User: The target is a bacterial DUF4177 domain-containing protein.

Target sequence: MNRSLGYLGYLDPPLREPVQPPIVYVRDELVWAYKQLARNLAKEDAPTEAELNALGADGWELTAIFTDSPFVYFYFKRLADSDGN

Starting antibody Fv, numbered sequentially along each chain: VH: QVQLVESGPALVKPTQTLTLTCSFSGFSFERDGGMASWIRQPPGKALEWLALIAYNDMKYYSSSLKTRLTISKDTSKSQVVLTMTNMDPVDTATYYCARTRFDFEAIAYYFDLWGRGTLVTVSS VL: QPVLTQPPSASGTPGQRVTISCSGSSSKNAFGGASWYQQVPGTAPKLLIYGNNKRPSGVPDRFSGSKSATSASLAISGLQSEDEADYYCAAAYLNTTIILVFGGGTKLTVL

Structure prediction before any mutation:
């Protein structure tokens, strides 16, 4: 199934019919990779704008922040590479 | 295998504009993703980073040279281009393109693959 | 302009352990993780260490890296004659924008 996070124009999509492939390259799959950045604010600072931009330049989108003082957890996602490119 | 090849070598007169192209072989920005940097090294001197073009087409430049530099990419040709204006004899150096990677844990950039380098001579 | 400082030279005899330091001009943690490069004269640099202490495939485990708050270190154990080269550290300065910085380089002589 196509997802609009997608590639369907730029990214935006009509559905693509597969050419009888033995494997999945005909249809893109939207698979999310996730990473967590944890900071102990008693000992360190939260990420700066420049640090966030470095993560964004590598394709990581900040999606959620969870605070459990003194800890803050930052959750990032990115489209998985390889077959999900 | 991924390979990087800089255009050149080049002989440029003072005040002219330098254009360098880095061609990626066995690699596609469009399919494989990636970031690229330009780095130079004057004869007998240290490496100097010039510019980075990132995944999201964000561009970053050396603070001392940013008014003279433009970096761009052509994903359809697997190429990265550097333009440097107002060349001067002190800009004579070997210019490298390098594939740039990011390490999430260390919030760190690194250059895991380098071209052979191209000599740019600016003669007065 | 952010600066990474390395000793201009280092030396050792075969079999010894040599360390090369890399320190930021700022006393605070504006630099991201360090990477290290070997350059044999007349050739392009080669990645030895990234993310402070990680080795890419094909780099011998006698090369190691570490980092403290504002300083990074490359260690070469079991020094060999082919280790004679220039060594550079690099890191991103991540204060208000992203600026990548190389150290001045260290010429390693194997005696």
């Amino acid at each position: 199934m196509n997802r609009s996070l997608g590639y369907l124009g730029y990214l935006d999509p009509p559905l693509r019919e597969p050419v009888q492939p033995p494997i999945v390259y005909v249809r893109d799959e939207l698979v999310w990779a996730y990473k967590q950045l944890a900071r102990n604010l008693a000992k360190e600072d939260a990420p700066t704008e420049a640090e966030l931009n470095a993560l964004g330049a590598d394709g990581w989108e900040l999606t959620a922040i969870f605070t459990d003082s003194p800890f803050v957890y930052f959750y990032f996602k990115r489209l998985a590479d390889s077959d999900g490119n | 295998q991924v390979q990087l090849v800089e255009s050149g070598p080049a002989l440029v007169k003072p005040t002219q504009t330098l254009t360098l192209t880095c061609s990626f072989s066995g690699f596609s920005f469009e399919r494989d993703g990636g970031m690229a940097s330009w780095i130079r090294q004057p004869p007998g001197k240290a490496l100097e980073w010039l510019a980075l073009i990132a995944y999201n087409d964000m561009k970053y430049y050396s603070s001392s040279l940013k008014t003279r530099l433009t970096i761009s990419k052509d994903t359809s040709k697997s190429q990265v281009v550097l333009t440097m204006t107002n060349m001067d004899p002190v800009d004579t150096a070997t210019y490298y393109c390098a594939r740039t990677r990011f390490d999430f844990e260390a919030i760190a950039y690194y250059f895991d693959l380098w071209g052979r380098g191209t000599l740019v001579t600016v003669s007065s | 302009q952010p600066v990474l400082t390395q000793p201009p030279s280092a030396s050792g005899t075969p079999g010894q352990r040599v360390t090369i330091s890399c320190s930021g001009s700022s006393s605070k943690n504006a630099f991201g993780g360090a990477s290290w490069y070997q350059q044999v004269p007349g050739t392009a640099p080669k990645l030895l260490i990234y993310g402070n202490n990680k080795r890419p495939s094909g780099v011998p485990d006698r090369f190691s890296g570490s980092k403290s708050a504002t300083s990074a270190s490359l260690a070469i154990s079991g020094l060999q004659s082919e280790d004679e080269a220039d060594y550079y550290c690099a890191a991103a300065y991540l204060n208000t924008t992203i600026i990548l910085v190389f150290g001045g380089g260290t010429k390693l002589t194997v005696l």

All structures and binding outcomes here are computed predictions, with no experiments behind them.

The first candidate is heavy-chain M35K. The methionine only grazes target A57 and D58. Is it an upgrade over the starting design?

Expert: Yes, a large predicted upgrade, and it becomes the baseline. The lysine forms a salt bridge with target D58. It probably helps by keeping methionine's reach while adding a charge that complements the carboxylate.

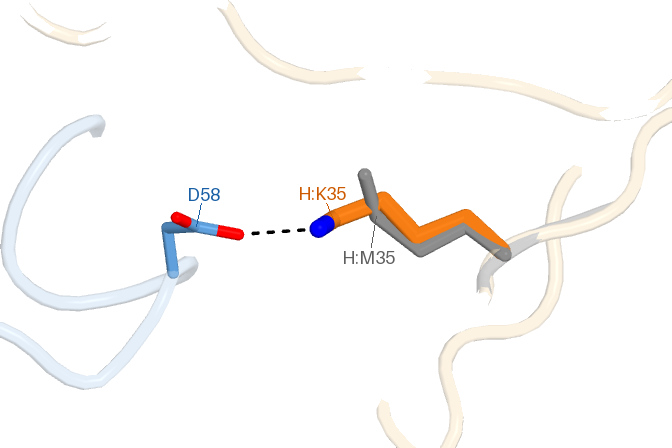
Heavy-chain M35K beside target D58, with the old binder laid onto the new pose, the old side chain gray, the new one orange and the target blue. In every panel, a dashed line is a polar contact in that particular model; a bond that most other predictions lack is treated as absent in the text.

User: Heavy-chain F104 rests against target K35, L37, L55, W60 and F76. Weaker or stronger with F104Y?

Expert: Much weaker, by prediction, so the baseline stays. The model cannot place this candidate reliably, which leaves its contacts unknown. A hydroxyl may be unwelcome in such a largely hydrophobic pocket.

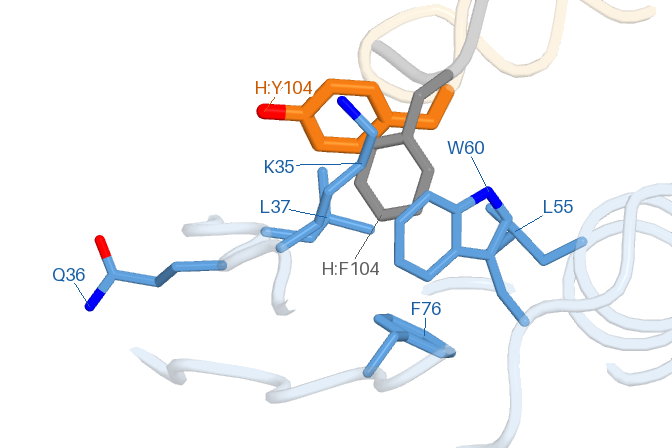
Heavy-chain F104Y with target K35, Q36, L37, L55, W60 and F76.

User: Now F104Y comes with E30N, both heavy-chain. E30 just brushes target D81. Does the pair undermine what the baseline does well?

Expert: Yes, it badly undermines predicted binding and is dropped. N30 has no lasting target contact, and Y104 touches only target K35. Since F104Y fares badly alone, it is the likely cause, and E30N does not rescue it.

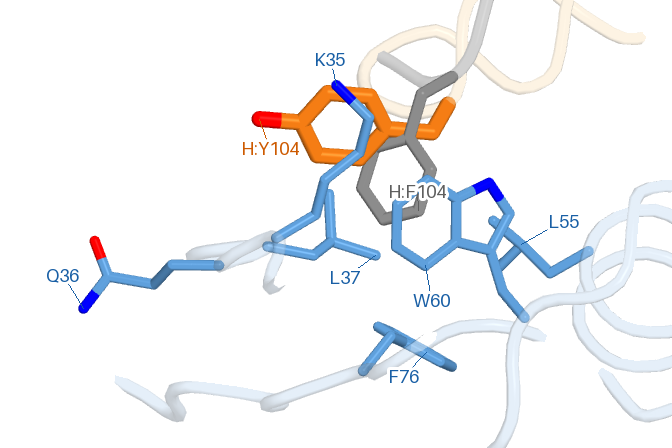
Heavy-chain F104Y with target K35, Q36, L37, L55, W60 and F76.

User: Heavy-chain G33 makes no consistent contact with the target. Does G33R weaken the interaction?

Expert: No, the modelled interaction tightens greatly, and G33R joins the baseline. The arginine lies against target R78, despite their like charges, hydrogen bonds to the backbone of L79 and N85, and forms a salt bridge with D81. A long side chain apparently reaches surface that glycine leaves unused.

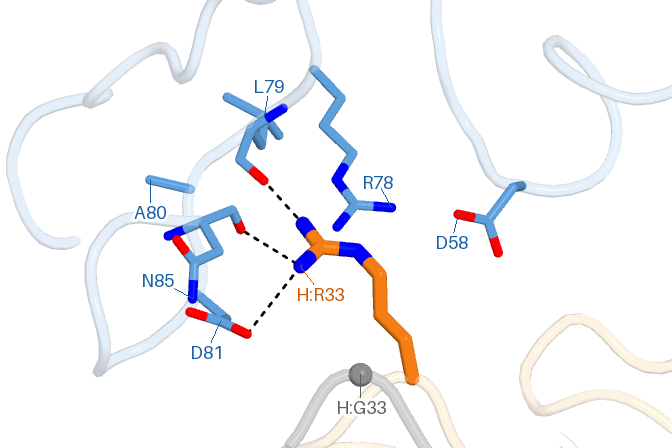
Heavy-chain G33R with target D58, R78, L79, A80, D81 and N85.

User: Heavy-chain F102 sits against target L55 and D58. Is F102K an improvement or a regression?

Expert: A predicted regression, so phenylalanine stays. The lysine makes a salt bridge with target D58 and a hydrogen bond to the backbone of target A54, but loses L55. Even with extra contacts from heavy-chain R33 and Y55, that seems a poor trade. Heavy-chain K35 already pairs with D58, so another charge may be worth less than hydrophobic cover for L55.

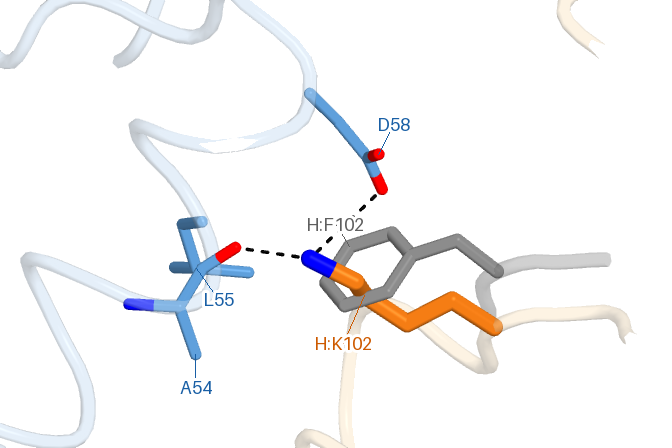
Heavy-chain F102K with target A54, L55 and D58.

User: Next are heavy-chain I107L and Y109M together. I107 contacts target E51 and L55, while Y109 skims target A54 and A57. Are they an upgrade?

Expert: Yes, a predicted upgrade, and both are carried forward. L107 keeps the same partners, and M109 settles against target A54. Heavy-chain K35 and A54 gain packing on target A57, and heavy-chain Y55 on target G59, although heavy-chain N56 and F104 each lose a contact. Flexible methionine may fit the helix better than a rigid ring, but neither mutation can be credited separately.

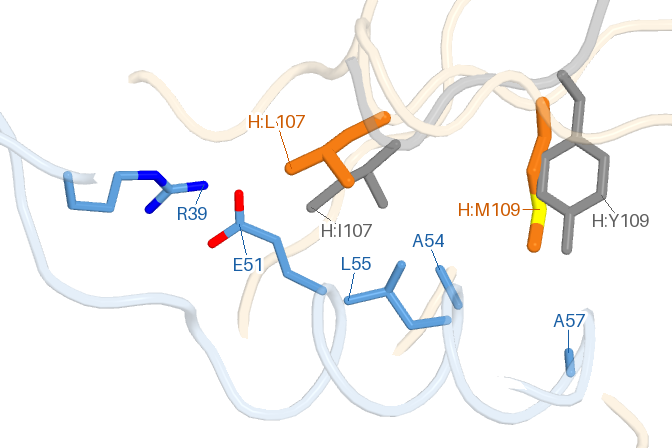
Heavy-chain I107L and Y109M with target R39, E51, A54, L55 and A57.

User: In this baseline, heavy-chain F104 touches target K35, Q36, L55, W60 and F76. Weaker or stronger with F104L?

Expert: Weaker in the prediction, so it is set aside. Leucine keeps target K35, L55 and W60 but misses Q36 and F76, and heavy-chain L107 loses target L55. Hydrophobicity alone seems insufficient without the ring's size and flat shape.

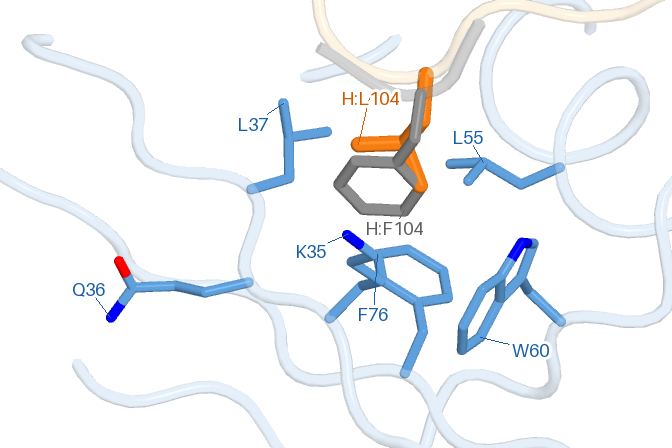
Heavy-chain F104L with target K35, Q36, L37, L55, W60 and F76.

User: Light-chain T97 grazes target A50, and light-chain I98 packs against target A50, N53 and A54. Do T97G and I98V together undermine the baseline?

Expert: Yes, they undermine predicted binding, and neither is kept. Both new residues merely brush target A50, and several heavy-chain contacts rearrange. Valine's shorter reach or glycine's added flexibility could be responsible, but this candidate cannot separate them.

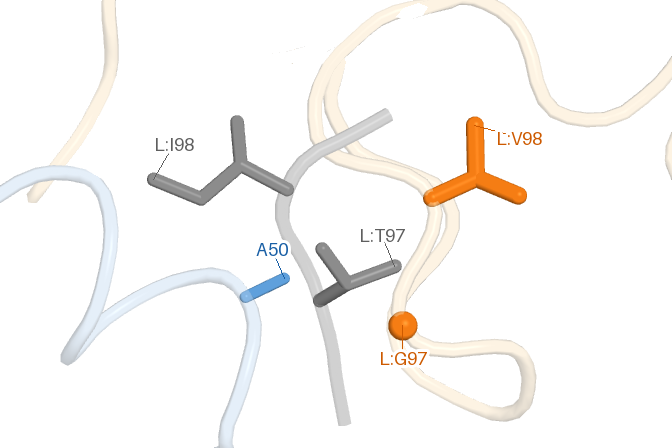
Light-chain T97G and I98V near target A50, with the old binder laid onto the new pose.

User: Light-chain T96 lightly touches target E49 and A50. Does T96D weaken the interaction?

Expert: No, the predicted interaction is essentially unaffected, and the baseline stands. The aspartate still skims target A50, while light-chain N95 loses its backbone hydrogen bond to target T48. Position 96 probably lies too near the edge for its charge to matter much.

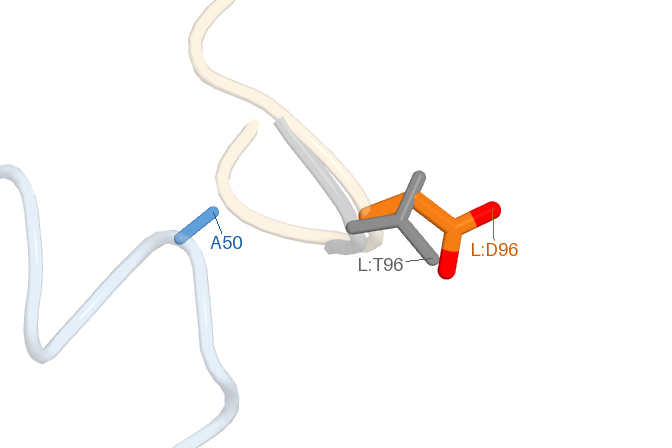
Light-chain T96D near target A50.

User: Light-chain L94 lies against target A50 and E51, and its backbone hydrogen bonds to T48. Is L94I an improvement or a regression?

Expert: A regression in predicted binding, so leucine remains. Isoleucine keeps the packing but loses the hydrogen bond. Heavy-chain F102 also loses target A54, and heavy-chain L107 loses target E51. Branching closer to the backbone may shift the loop and disturb its neighbours.

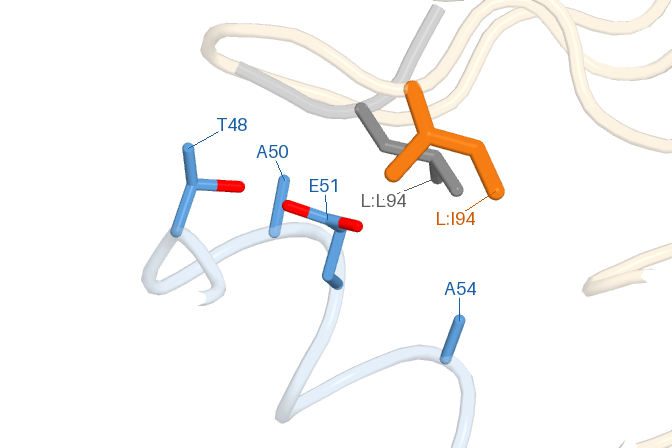
Light-chain L94I with target T48, A50, E51 and A54.

User: Heavy-chain Y60 makes only glancing contact with target N53. Is Y60P an upgrade?

Expert: No, it's a predicted sideways move and is not adopted. Proline makes no lasting target contact. Heavy-chain N56 loses its hydrogen bond to the backbone of target G56, while heavy-chain Y55 gains target A57. The tyrosine seems to contribute little to this interface.

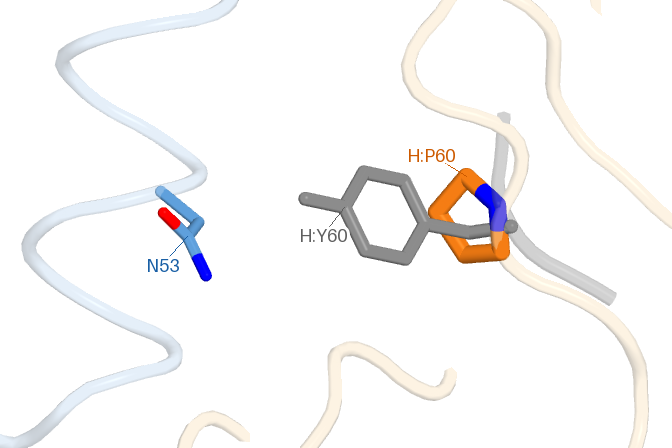
Heavy-chain Y60P near target N53.

User: Heavy-chain F104 still occupies its pocket of target K35, Q36, L55, W60 and F76. Weaker or stronger with F104Y, now that heavy-chain R33, L107 and M109 are present?

Expert: Weaker again, as modelled, so the baseline holds. Tyrosine touches target K35 and L55 but loses Q36, W60 and F76. Heavy-chain F102 and L107 also lose packing. The pocket probably lacks room or a polar partner for the hydroxyl.

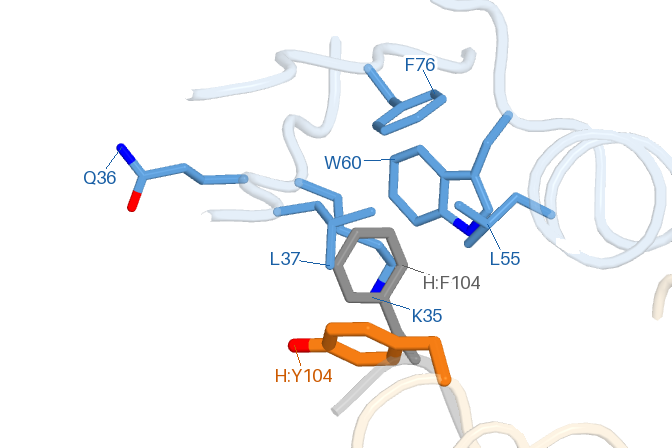
Heavy-chain F104Y with target K35, Q36, L37, L55, W60 and F76.

User: Heavy-chain M109 rests on target A54. Does M109P undermine the baseline?

Expert: Yes, it undermines the predicted interface, and methionine stays. Proline no longer holds contact with the target. Light-chain N95 also loses its backbone bond with target A50, and light-chain I98 loses target A50 and N53. Short, rigid proline may reshape CDR-H3 and unsettle the light-chain loop beside it.

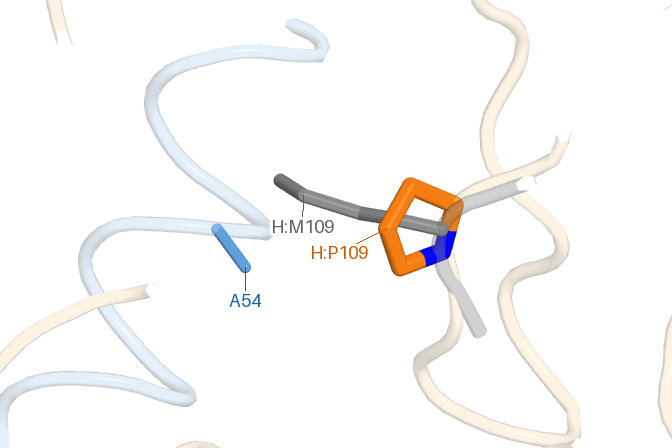
Heavy-chain M109P near target A54.

User: In the current baseline, heavy-chain R33 lies against the like-charged target R78 and hydrogen bonds to the backbone of L79. Does R33Y weaken the interaction?

Expert: No, predicted binding is about the same, and arginine is retained. Tyrosine keeps the L79 hydrogen bond and packs against target D58, G59, R78, L79 and D81. Heavy-chain R31 and D32 also reach target S82, yet the extra contacts bring no clear gain. This suggests position 33 needs reach and hydrogen bonding more than positive charge.

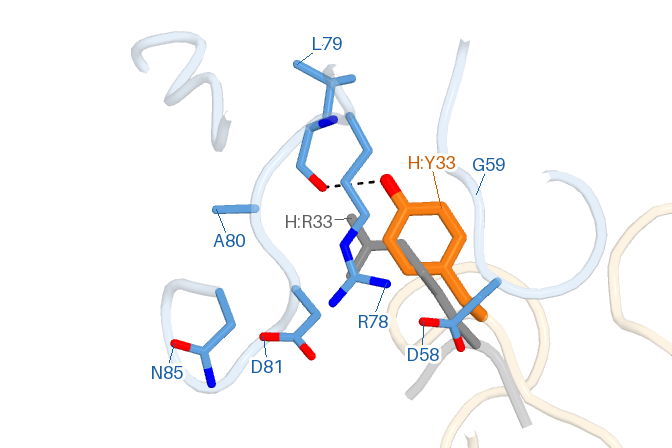
Heavy-chain R33Y with target D58, G59, R78, L79, A80, D81 and N85.

User: Now light-chain N95S is paired with light-chain I98V. The N95 backbone hydrogen bonds to target T48 and A50, and I98 contacts target A50, N53 and A54. Improvement or regression?

Expert: Neither; it is predicted to perform on par, so the baseline is unchanged. Serine preserves both hydrogen bonds, plausibly because they come from the backbone. Valine keeps target A50 and A54 but loses N53. Its tolerance here hints that T97G contributes to the earlier pair's loss, though neither is tested alone.

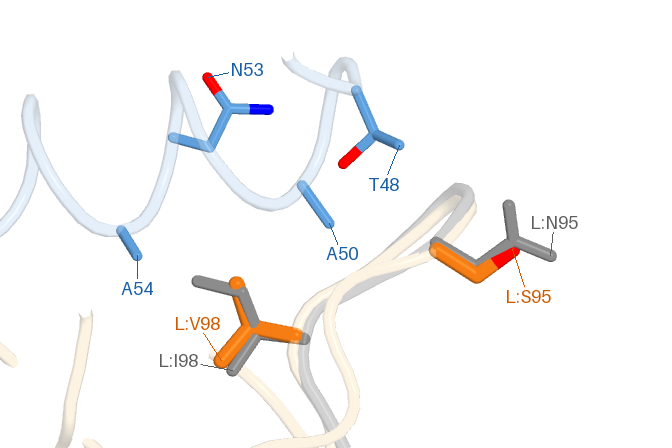
Light-chain N95S and I98V with target T48, A50, N53 and A54.

User: Heavy-chain F104 contacts target K35, Q36, L55, W60 and F76. Is F104I an upgrade?

Expert: No, it's a predicted downgrade and is not kept. Isoleucine reaches only target K35 and L55, and heavy-chain L107 loses target L55. Like leucine, it is probably too small to fill the pocket, and it cannot offer an aromatic ring to target W60 and F76.

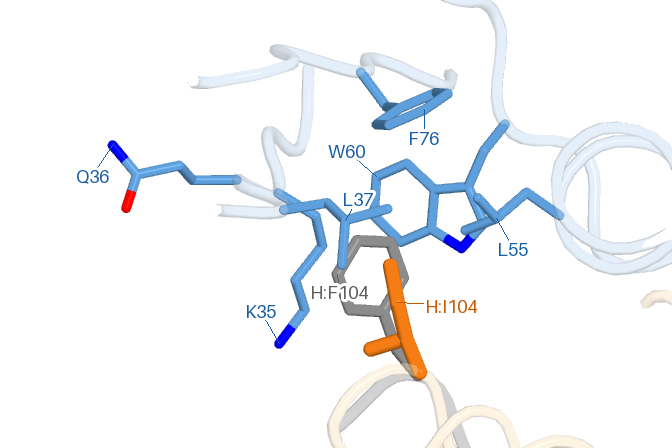
Heavy-chain F104I with target K35, Q36, L37, L55, W60 and F76.

User: Which design comes out best overall?

Expert: The baseline carrying heavy-chain G33R, M35K, I107L and Y109M, with the light chain unchanged. Its interface is modelled with confidence, and its predicted binding is far better than the starting design's.

Final sequence: VH: QVQLVESGPALVKPTQTLTLTCSFSGFSFERDRGKASWIRQPPGKALEWLALIAYNDMKYYSSSLKTRLTISKDTSKSQVVLTMTNMDPVDTATYYCARTRFDFEALAMYFDLWGRGTLVTVSS VL: QPVLTQPPSASGTPGQRVTISCSGSSSKNAFGGASWYQQVPGTAPKLLIYGNNKRPSGVPDRFSGSKSATSASLAISGLQSEDEADYYCAAAYLNTTIILVFGGGTKLTVL

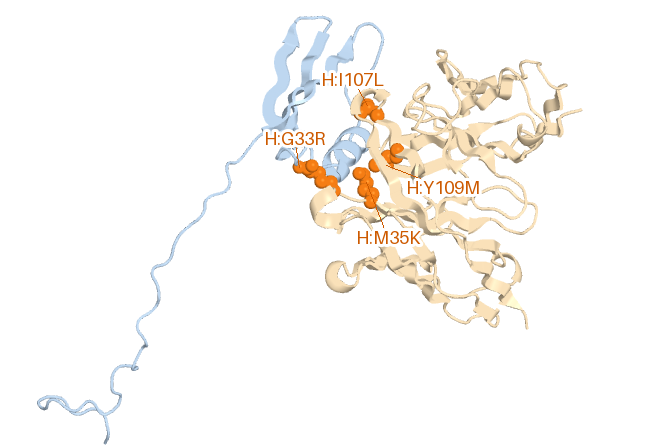
The whole final complex, with the target pale blue, the binder pale orange and the side chains that differ from the start as orange spheres.

User: What does this target want from a binder?

Expert: The predictions favor phenylalanine at heavy-chain 104, in the pocket formed by target K35, Q36, L55, W60 and F76. They also favor lysine at heavy-chain 35 to pair with target D58, and a long hydrogen-bonding side chain at heavy-chain 33, arginine or tyrosine, to reach target R78 and the L79 backbone.

Along the target helix from E49 to D58, they favor hydrophobic packing from heavy-chain F102, the heavy-chain L107 and M109 pair, and light-chain L94. Backbone hydrogen bonds from light-chain 94 and 95 hold target T48 and A50. Heavy-chain 60 and light-chain 96 tolerate the changes tried, without gain.

The predictions argue against tyrosine, leucine or isoleucine at heavy-chain 104, lysine at heavy-chain 102, proline at heavy-chain 109, isoleucine at light-chain 94, and shrinking light-chain 97 and 98 together.